Mutations in a nanobody and their predicted effects on binding to an ATP synthase subunit

The target was the ATP synthase F1 complex delta/epsilon subunit N-terminal domain-containing protein from Candidatus Gottesmanbacteria.

Target sequence: MAPLTLHVRINSPEKVIWEGEAEWVSSENTAVKFDILPMHSNFISVIEKKPIRVKSGGKEESYSFDRSVIYAHKNSVLIYTHI

Starting nanobody, numbered sequentially along the chain: QVQLVESGGGLVQAGGSLRLSCAASGFTDDFGLMAWFRRAPGKEREFVAYIILDGGRTEYTDSVKGRFTISRDHAKNTVSLQMNSLRPEDTAVYYCAKLGVDDDRPYEYWGQGTRVTVSA

Backbone model:
């Protein structure tokens, strides 16, 4: 069965900013807006100053950083920021 | 078990060059990224450069653009940082990192660091 949530971690070099289960992650690179859903395709994208939105437990949070890398593989998402 | 071992640090005069190397073991995939971070005395670790393992795209922090080059030798599973035109403010411990996602879990692996001192 496909999972209902994906595991997301938002990291800086010094600490984990947020980690948890989410229904989706959404953001935008220079080419396209995109959504990451459970069991997504693998990809990596650089995000600059655009919101990174995370829907978790029915609530949506928005994070903005100068530059982040979003790395998605199978059912997990790493958002590495302060880069 | 993943291990990252940095080498190549040392003492160099301003304007000189050093080449750092990071030997990686315990993984064989081409996904994720490898990066260099540095920590100057009394400061937090800061990003220096990364290379995305699939496709080789690179990025650098602004203060090192044009002076530092990150590269990968896939056959030896190593990542290098060529540091030219070194300045005293480049003095720091340099750390190699592997960042990615494995089996539904984000991961980060860090080396123990190699010290670079740039004298005026």
């Amino acid at each position: 069965m496909a999972p209902l949530t994906l595991h997301v971690r938002i990291n800086s070099p010094e600490k984990v900013i947020w980690e948890g289960e989410a229904e989706w992650v959404s953001s935008e690179n220079t080419a396209v807006k995109f959504d990451i859903l459970p069991m997504h395709s693998n990809f990596i994208s650089v995000i600059e100053k655009k919101p990174i939105r995370v829907k978790s437990g029915g609530k949506e949070e928005s994070y903005s950083f100068d530059r982040s890398v979003i790395y998605a593989h199978k059912n997990s998402v790493l958002i590495y920021t302060h880069i | 078990q993943v291990q990252l071992v940095e080498s190549g640090g040392g003492l160099v005069q301003a304007g000189g060059s050093l080449r750092l190397s990071c030997a990686a073991s315990g993984f064989t995939d081409d996904f994720g990224l490898m990066a260099w971070f540095r920590r100057a005395p009394g400061k937090e670790r800061e990003f220096v450069a990364y290379i995305i393992l699939d496709g080789g795209r690179t990025e650098y922090t602004d203060s090192v653009k044009g002076r530092f080059t990150i590269s990968r030798d896939h056959a030896k599973n190593t990542v290098s940082l060529q540091m030219n035109s070194l300045r005293p403010e480049d003095t720091a411990v340099y750390y190699c990192a592997k960042l990615g996602v494995d089996d539904d879990r984000p991961y980060e692996y860090w080396g123990q660091g190699t010290r670079v001192t740039v004298s005026a």

All structures here were modelled, and the binding outcomes drawn from them were predictions, not measurements.

The F31Y mutation in CDR1 left predicted affinity about where it was. The binder's Phe31 had rested against target Tyr71 and His73, whereas tyrosine only grazed them. The added hydroxyl apparently offered no net advantage, and the starting design remained the reference.

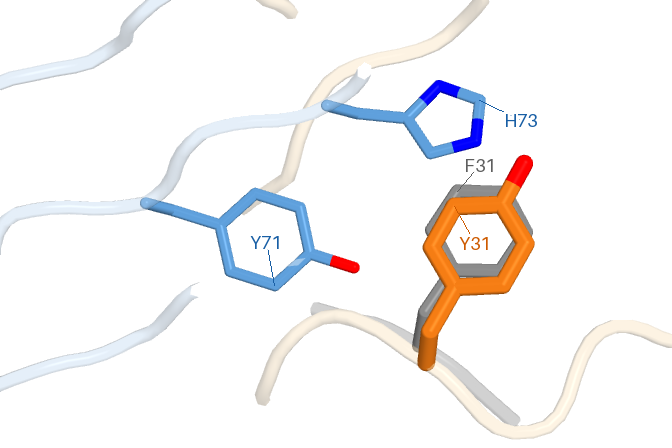
F31Y beside target Tyr71 and His73, with the old side chain gray, the new one orange and target residues blue. Dashes in these pictures mark polar contacts in a single prediction; only those that persist from model to model count as bonds in the text.

Judged against the reference, G100D in CDR3 conferred essentially no change in predicted binding. Aspartate, like glycine, made only glancing contact with target Tyr71 and Leu78, and its charge found no partner. Glycine was retained.

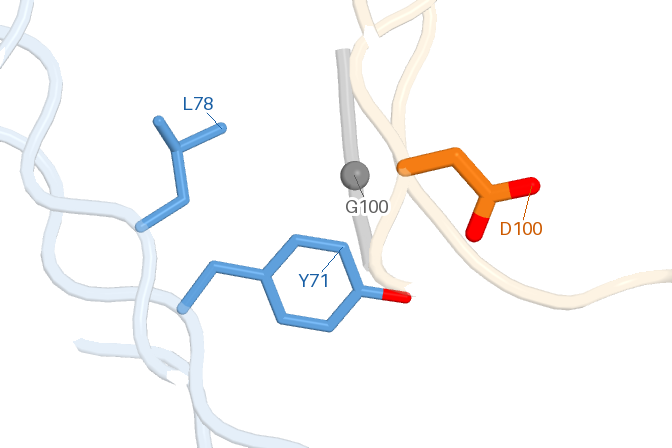
G100D near target Tyr71 and Leu78.

F31P was evaluated next, and the prediction was favorable. Proline gave up the ring's packing against target Tyr71 and His73 and merely brushed Tyr71. Elsewhere, binder Trp110 settled against target Pro13, while binder Arg45 lost its salt bridge to target Glu14 and binder Arg105 its backbone hydrogen bond to target Ser76. These contacts did not readily explain the gain, though proline may have stiffened CDR1 in a useful shape. This design became the reference.

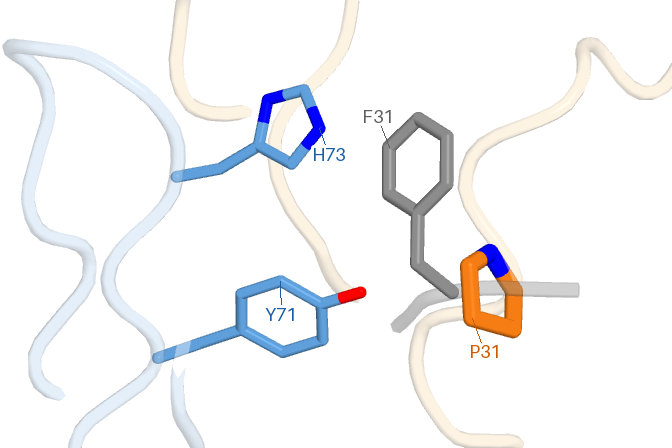
F31P beside target Tyr71 and His73.

Once D54S and G55E were introduced together in CDR2, the nanobody was predicted to bind more tightly. Position 54 had no lasting contact before or after, and Glu55 just reached target Ile44, which glycine had not. The pair moved a negative charge one place along the loop, but the contacts gave no clear reason for the improvement, and neither mutation could be credited alone. Both were carried forward.

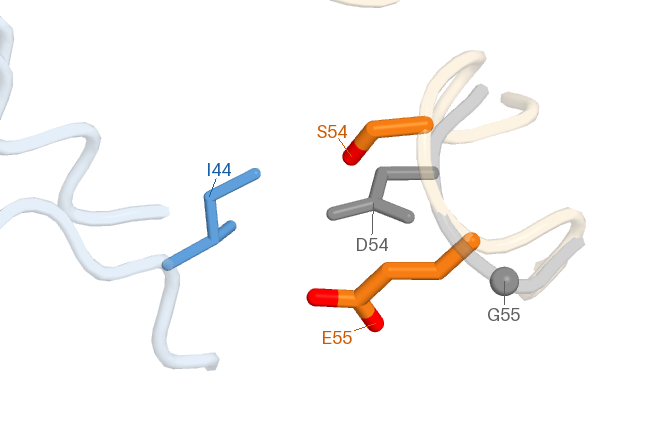
D54S and G55E near target Ile44.

Computed against this reference, G100V came out strongly negative for binding. Glycine had lain lightly against target Tyr71 and Leu78, but the valine design could not be placed reliably, so its contacts could not be read. A branched side chain may have disturbed the CDR3 backbone. The mutation was dropped.

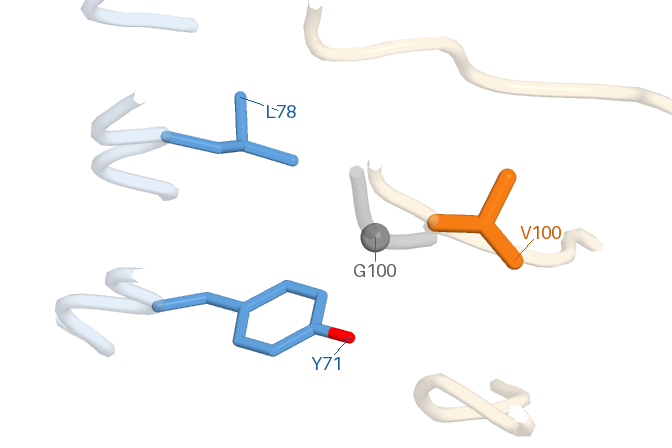
G100V with target Tyr71 and Leu78.

For predicted binding, P106Y in CDR3 was very harmful. Proline had nestled against target His7, Arg9, Ser76 and Leu78, with a backbone hydrogen bond to Arg9. Tyrosine packed in much the same place and hydrogen-bonded to the target backbone at His7, Val8, Arg9 and Val77. However, binder Phe37 came off target Tyr80, and binder Trp110 off target Pro13, suggesting that the ring was accommodated at a cost elsewhere. Proline stayed.

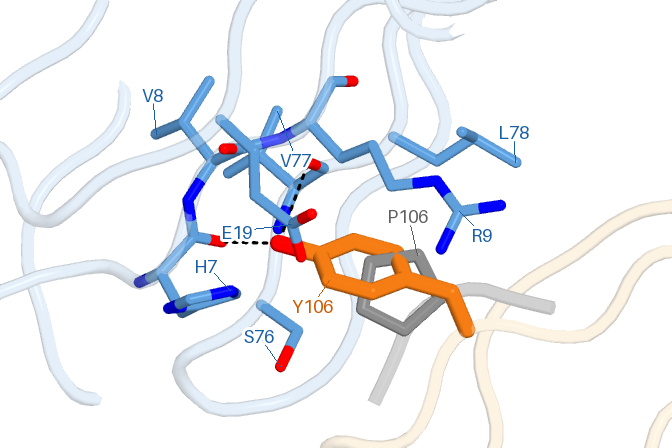
P106Y among target His7, Val8, Arg9, Val77 and Leu78.

The L33I mutation in CDR1 boosted predicted affinity. In the reference, leucine had only skimmed target Val69, whereas isoleucine packed against both Val69 and Tyr71. The two side chains are the same size, so branching nearer the backbone probably suited this hydrophobic stretch of strand better. This design became the reference.

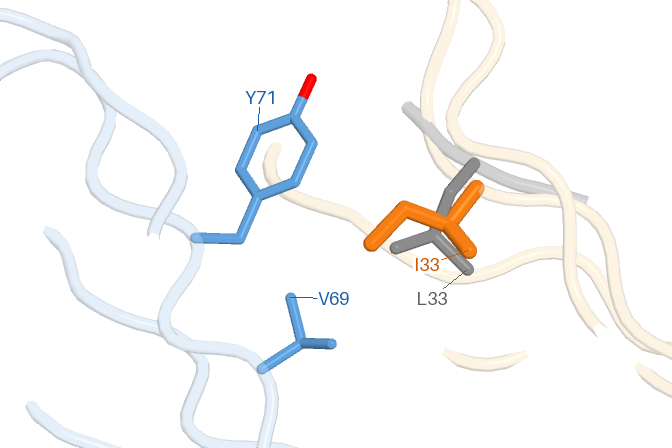
L33I against target Val69 and Tyr71.

Relative to that reference, I33Y conferred greatly diminished binding in the model. Tyrosine kept target Tyr71 but exchanged Val69 for Ile44. The binder's CDR2 contacts rearranged too, with Tyr50 moving from target Ile83 to Val46. The ring was probably too long for the space that isoleucine filled, and Ile33 was kept.

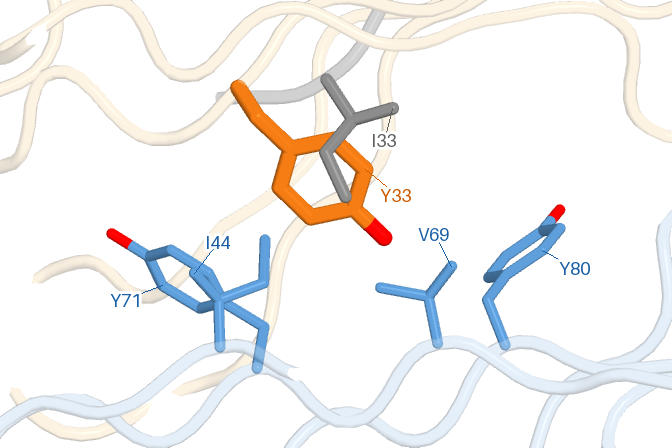
I33Y with target Ile44, Val69, Tyr71 and Tyr80.

When P106F was evaluated, the predicted effect was unfavorable. Phenylalanine kept proline's packing against target His7, Arg9 and Leu78 and spread onto Val8, Ser76 and Val77, but lost the backbone hydrogen bond to Arg9. Binder Glu44 and Arg45 also lost contacts with target Glu14. Again a wider local footprint seemed to come at the expense of the overall fit, and the reference stood.

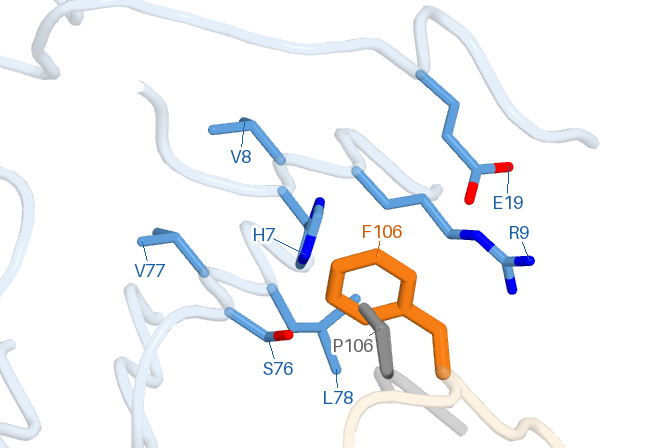
P106F among target His7, Val8, Arg9, Ser76, Val77 and Leu78.

With G100Y, the nanobody became a weaker binder in the prediction. Glycine had grazed target Tyr71 and Leu78, and tyrosine, for all its size, grazed only Tyr71. Despite some new contacts elsewhere, hydrogen bonds were lost from binder Asp30 to target Tyr71 and from binder Asp104 to the backbone of target Asn75. The mutation was not kept.

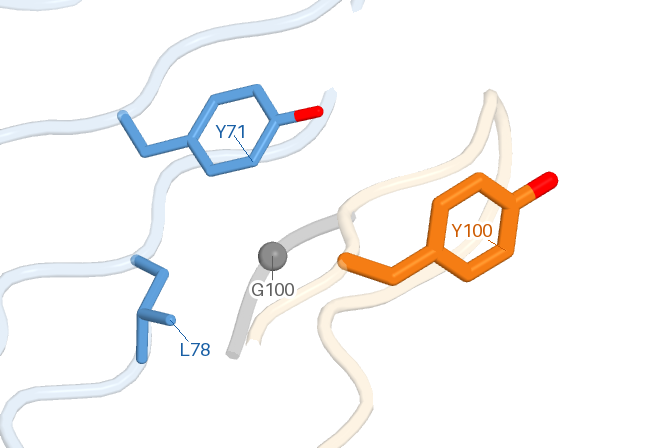
G100Y near target Tyr71 and Leu78.

The computed outcome for E55I was negative for binding. Glutamate had touched target Ile44 lightly, and isoleucine made no persistent contact. So small a change hardly explained the result, although a mostly exposed position might prefer a charged side chain to a greasy one. Glu55 remained.

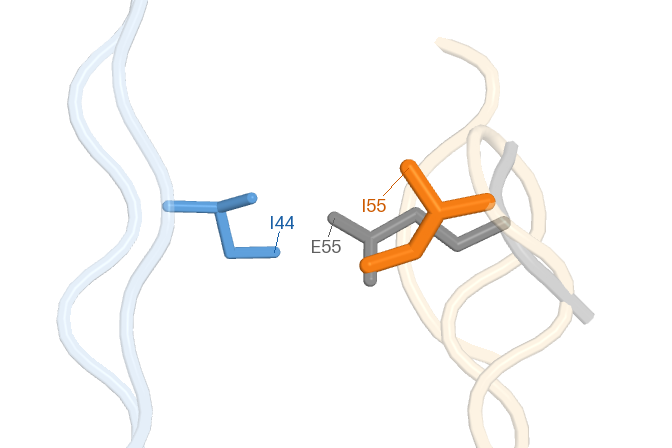
E55I near target Ile44.

For modelled binding, I33L together with P106G was severely harmful. Leucine held target Val69 but lost Tyr71. Glycine gave up proline's contacts with target His7 and Arg9 and scarcely reached Leu78, while binder Asp104 loosened its hold on target Asn75 and Ser76. Both mutations removed packing, so the damage could not be apportioned, and neither was retained.

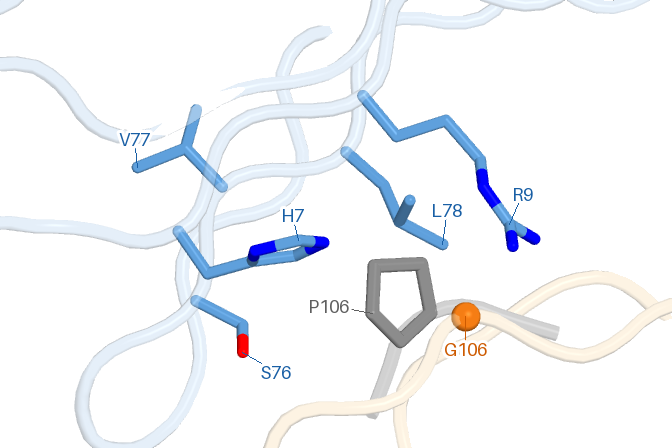
P106G with target His7, Arg9, Ser76, Val77 and Leu78.

The G32V and R57V mutations together badly compromised predicted affinity. In CDR1, Val32 pressed on target Tyr71, which glycine had only brushed, but binder Asp30 and Ile33 lost their own contacts with that ring. In CDR2, the short Val57 no longer reached target Val46, where arginine had packed. Either change could have been responsible, and both were discarded.

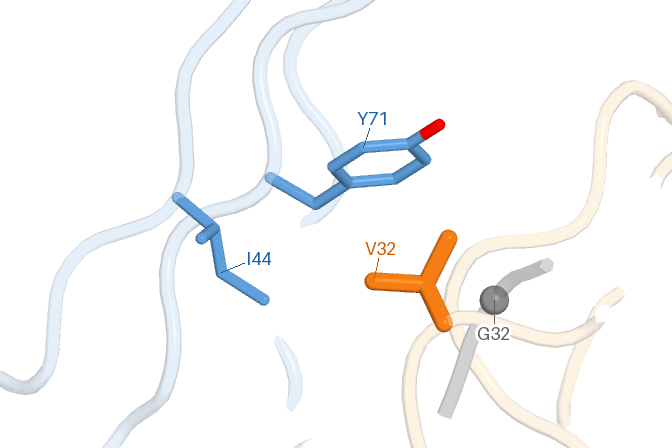
G32V with target Ile44 and Tyr71.

Compared with the reference, S54I conferred diminished predicted binding. Serine and isoleucine both made only marginal contact with target Ile44, so the contacts left the result unexplained. Isoleucine may simply have added hydrophobic surface with nowhere to bury it. Ser54 was kept.

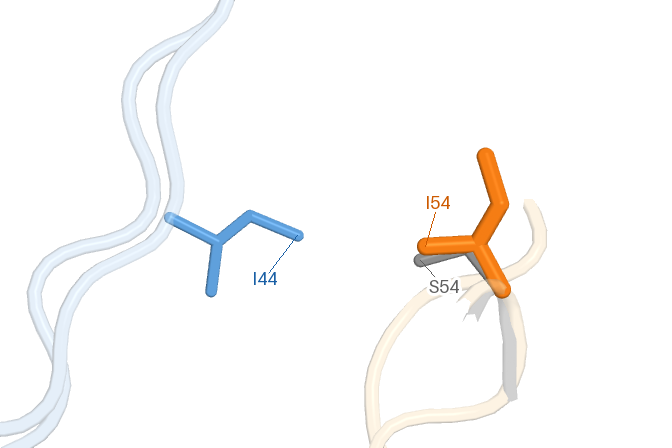
S54I near target Ile44.

G32Y was evaluated on its own, and the prediction was strongly unfavorable. Tyrosine engaged target Tyr71 no more firmly than glycine had. Binder Pro31 gained a backbone hydrogen bond to that residue, but binder Asp30 lost its hydrogen bond to it and Ile33 its packing. The same losses had accompanied Val32, suggesting that a side chain here displaced its neighbors. Gly32 stayed.

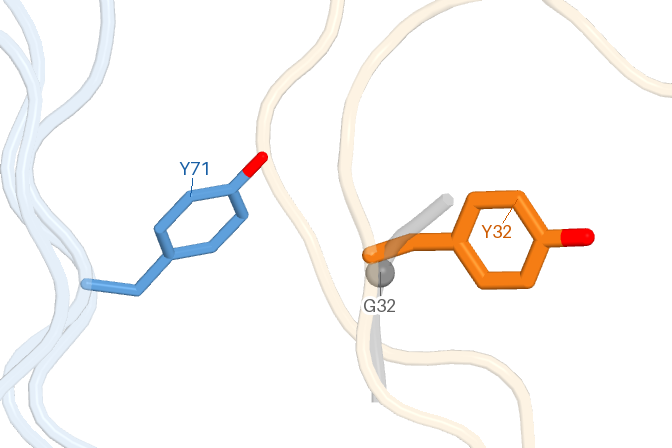
G32Y beside target Tyr71.

Once I33L and R105G were introduced, the nanobody was expected to be a far weaker binder. Leucine again kept target Val69 without Tyr71, and glycine removed arginine's faint contact with target Ser76. The nanobody shifted on the target: its Gly100 gained backbone hydrogen bonds to target Tyr71 and Tyr80, while its Val101 left target Tyr71 and His73. A more flexible CDR3 may have contributed, but R105G was not tested alone. The reference was unchanged.

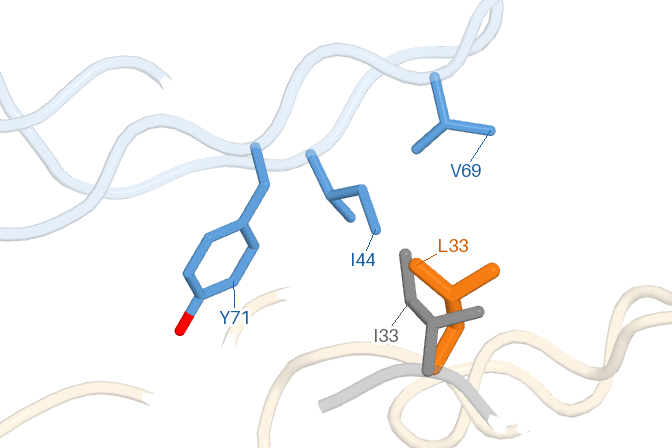
I33L with target Ile44, Val69 and Tyr71.

G100D was computed again, now on the current reference, and the outcome was strongly negative for binding. Aspartate skimmed target Tyr71 and lost glycine's light touch on Leu78. Binder Asp103 gained a salt bridge to target Lys74, but the hydrogen bonds from binder Asp30 to target Tyr71 and from binder Asp104 to target Asn75 disappeared. Since the same mutation had been neutral in the starting design, its cost apparently depended on the intervening changes in CDR1 and CDR2. It was not adopted.

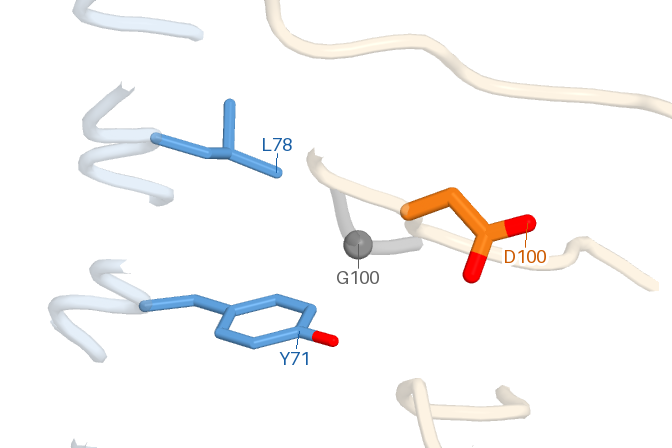
G100D beside target Tyr71 and Leu78.

P106Y, repeated on the current reference, was again very harmful to predicted binding. Tyrosine once more hydrogen-bonded to the target backbone at His7, Val8, Arg9 and Val77, and covered more surface than proline. This time binder Asp104 lost packing against target Asn75 and a hydrogen bond to the backbone of target Ser76, and binder Arg57 left target Val46. Proline was retained.

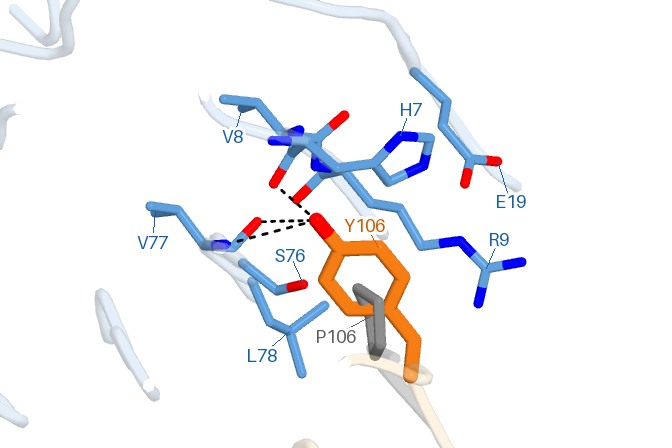
P106Y among target His7, Val8, Arg9, Ser76, Val77 and Leu78.

The best design overall carried F31P, L33I, D54S and G55E. Its interface was modelled with confidence, and it was predicted to bind far better than the starting nanobody.

Final sequence: QVQLVESGGGLVQAGGSLRLSCAASGFTDDPGIMAWFRRAPGKEREFVAYIILSEGRTEYTDSVKGRFTISRDHAKNTVSLQMNSLRPEDTAVYYCAKLGVDDDRPYEYWGQGTRVTVSA

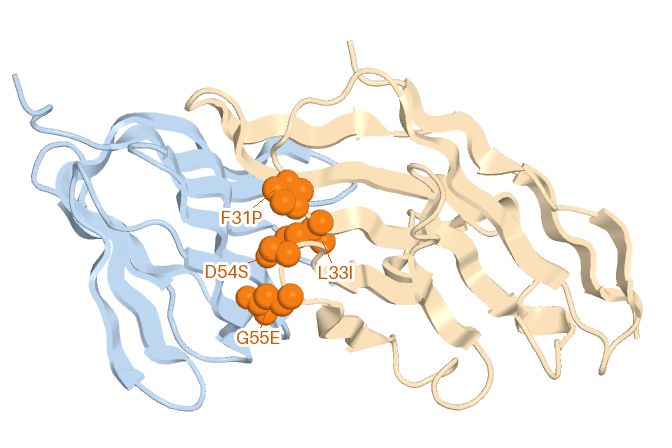
The final complex, with the target pale blue, the binder pale orange and the side chains that differ from the start as orange spheres.

Taken together, the predictions favored a binder that covered the target's hydrophobic strands with closely fitting side chains. Around target Tyr71, that meant a hydrogen bond from binder Asp30, packing from Val101, and isoleucine at 33, the only residue tried there that spanned target Val69 and Tyr71. In CDR3, compact Pro106 against target His7, Arg9 and Leu78 was preferred to either aromatic tried. Carboxylates supplied polar anchors, with binder Asp104 bonding to target Asn75 and Ser76, Glu108 to target Asn11 and Tyr80, and Glu59 to target Arg67. The binder's aromatic Phe37, Phe47, Tyr50 and Trp110 between them covered target Pro13, Val69 and Ile83, while its Ile52, Arg57 and Leu99 met target Ile44, Val46 and Tyr80, respectively. Most of these positions were never varied, so their roles rested on the modelled contacts alone.

At the edge of the interface, the predictions favored proline at binder position 31, polar serine and glutamate over isoleucine at 54 and 55, and glycine at 32 and 100. They disfavored added bulk at those glycines and aromatic rings at 33 or 106, where new local contacts repeatedly came with the loss of established ones.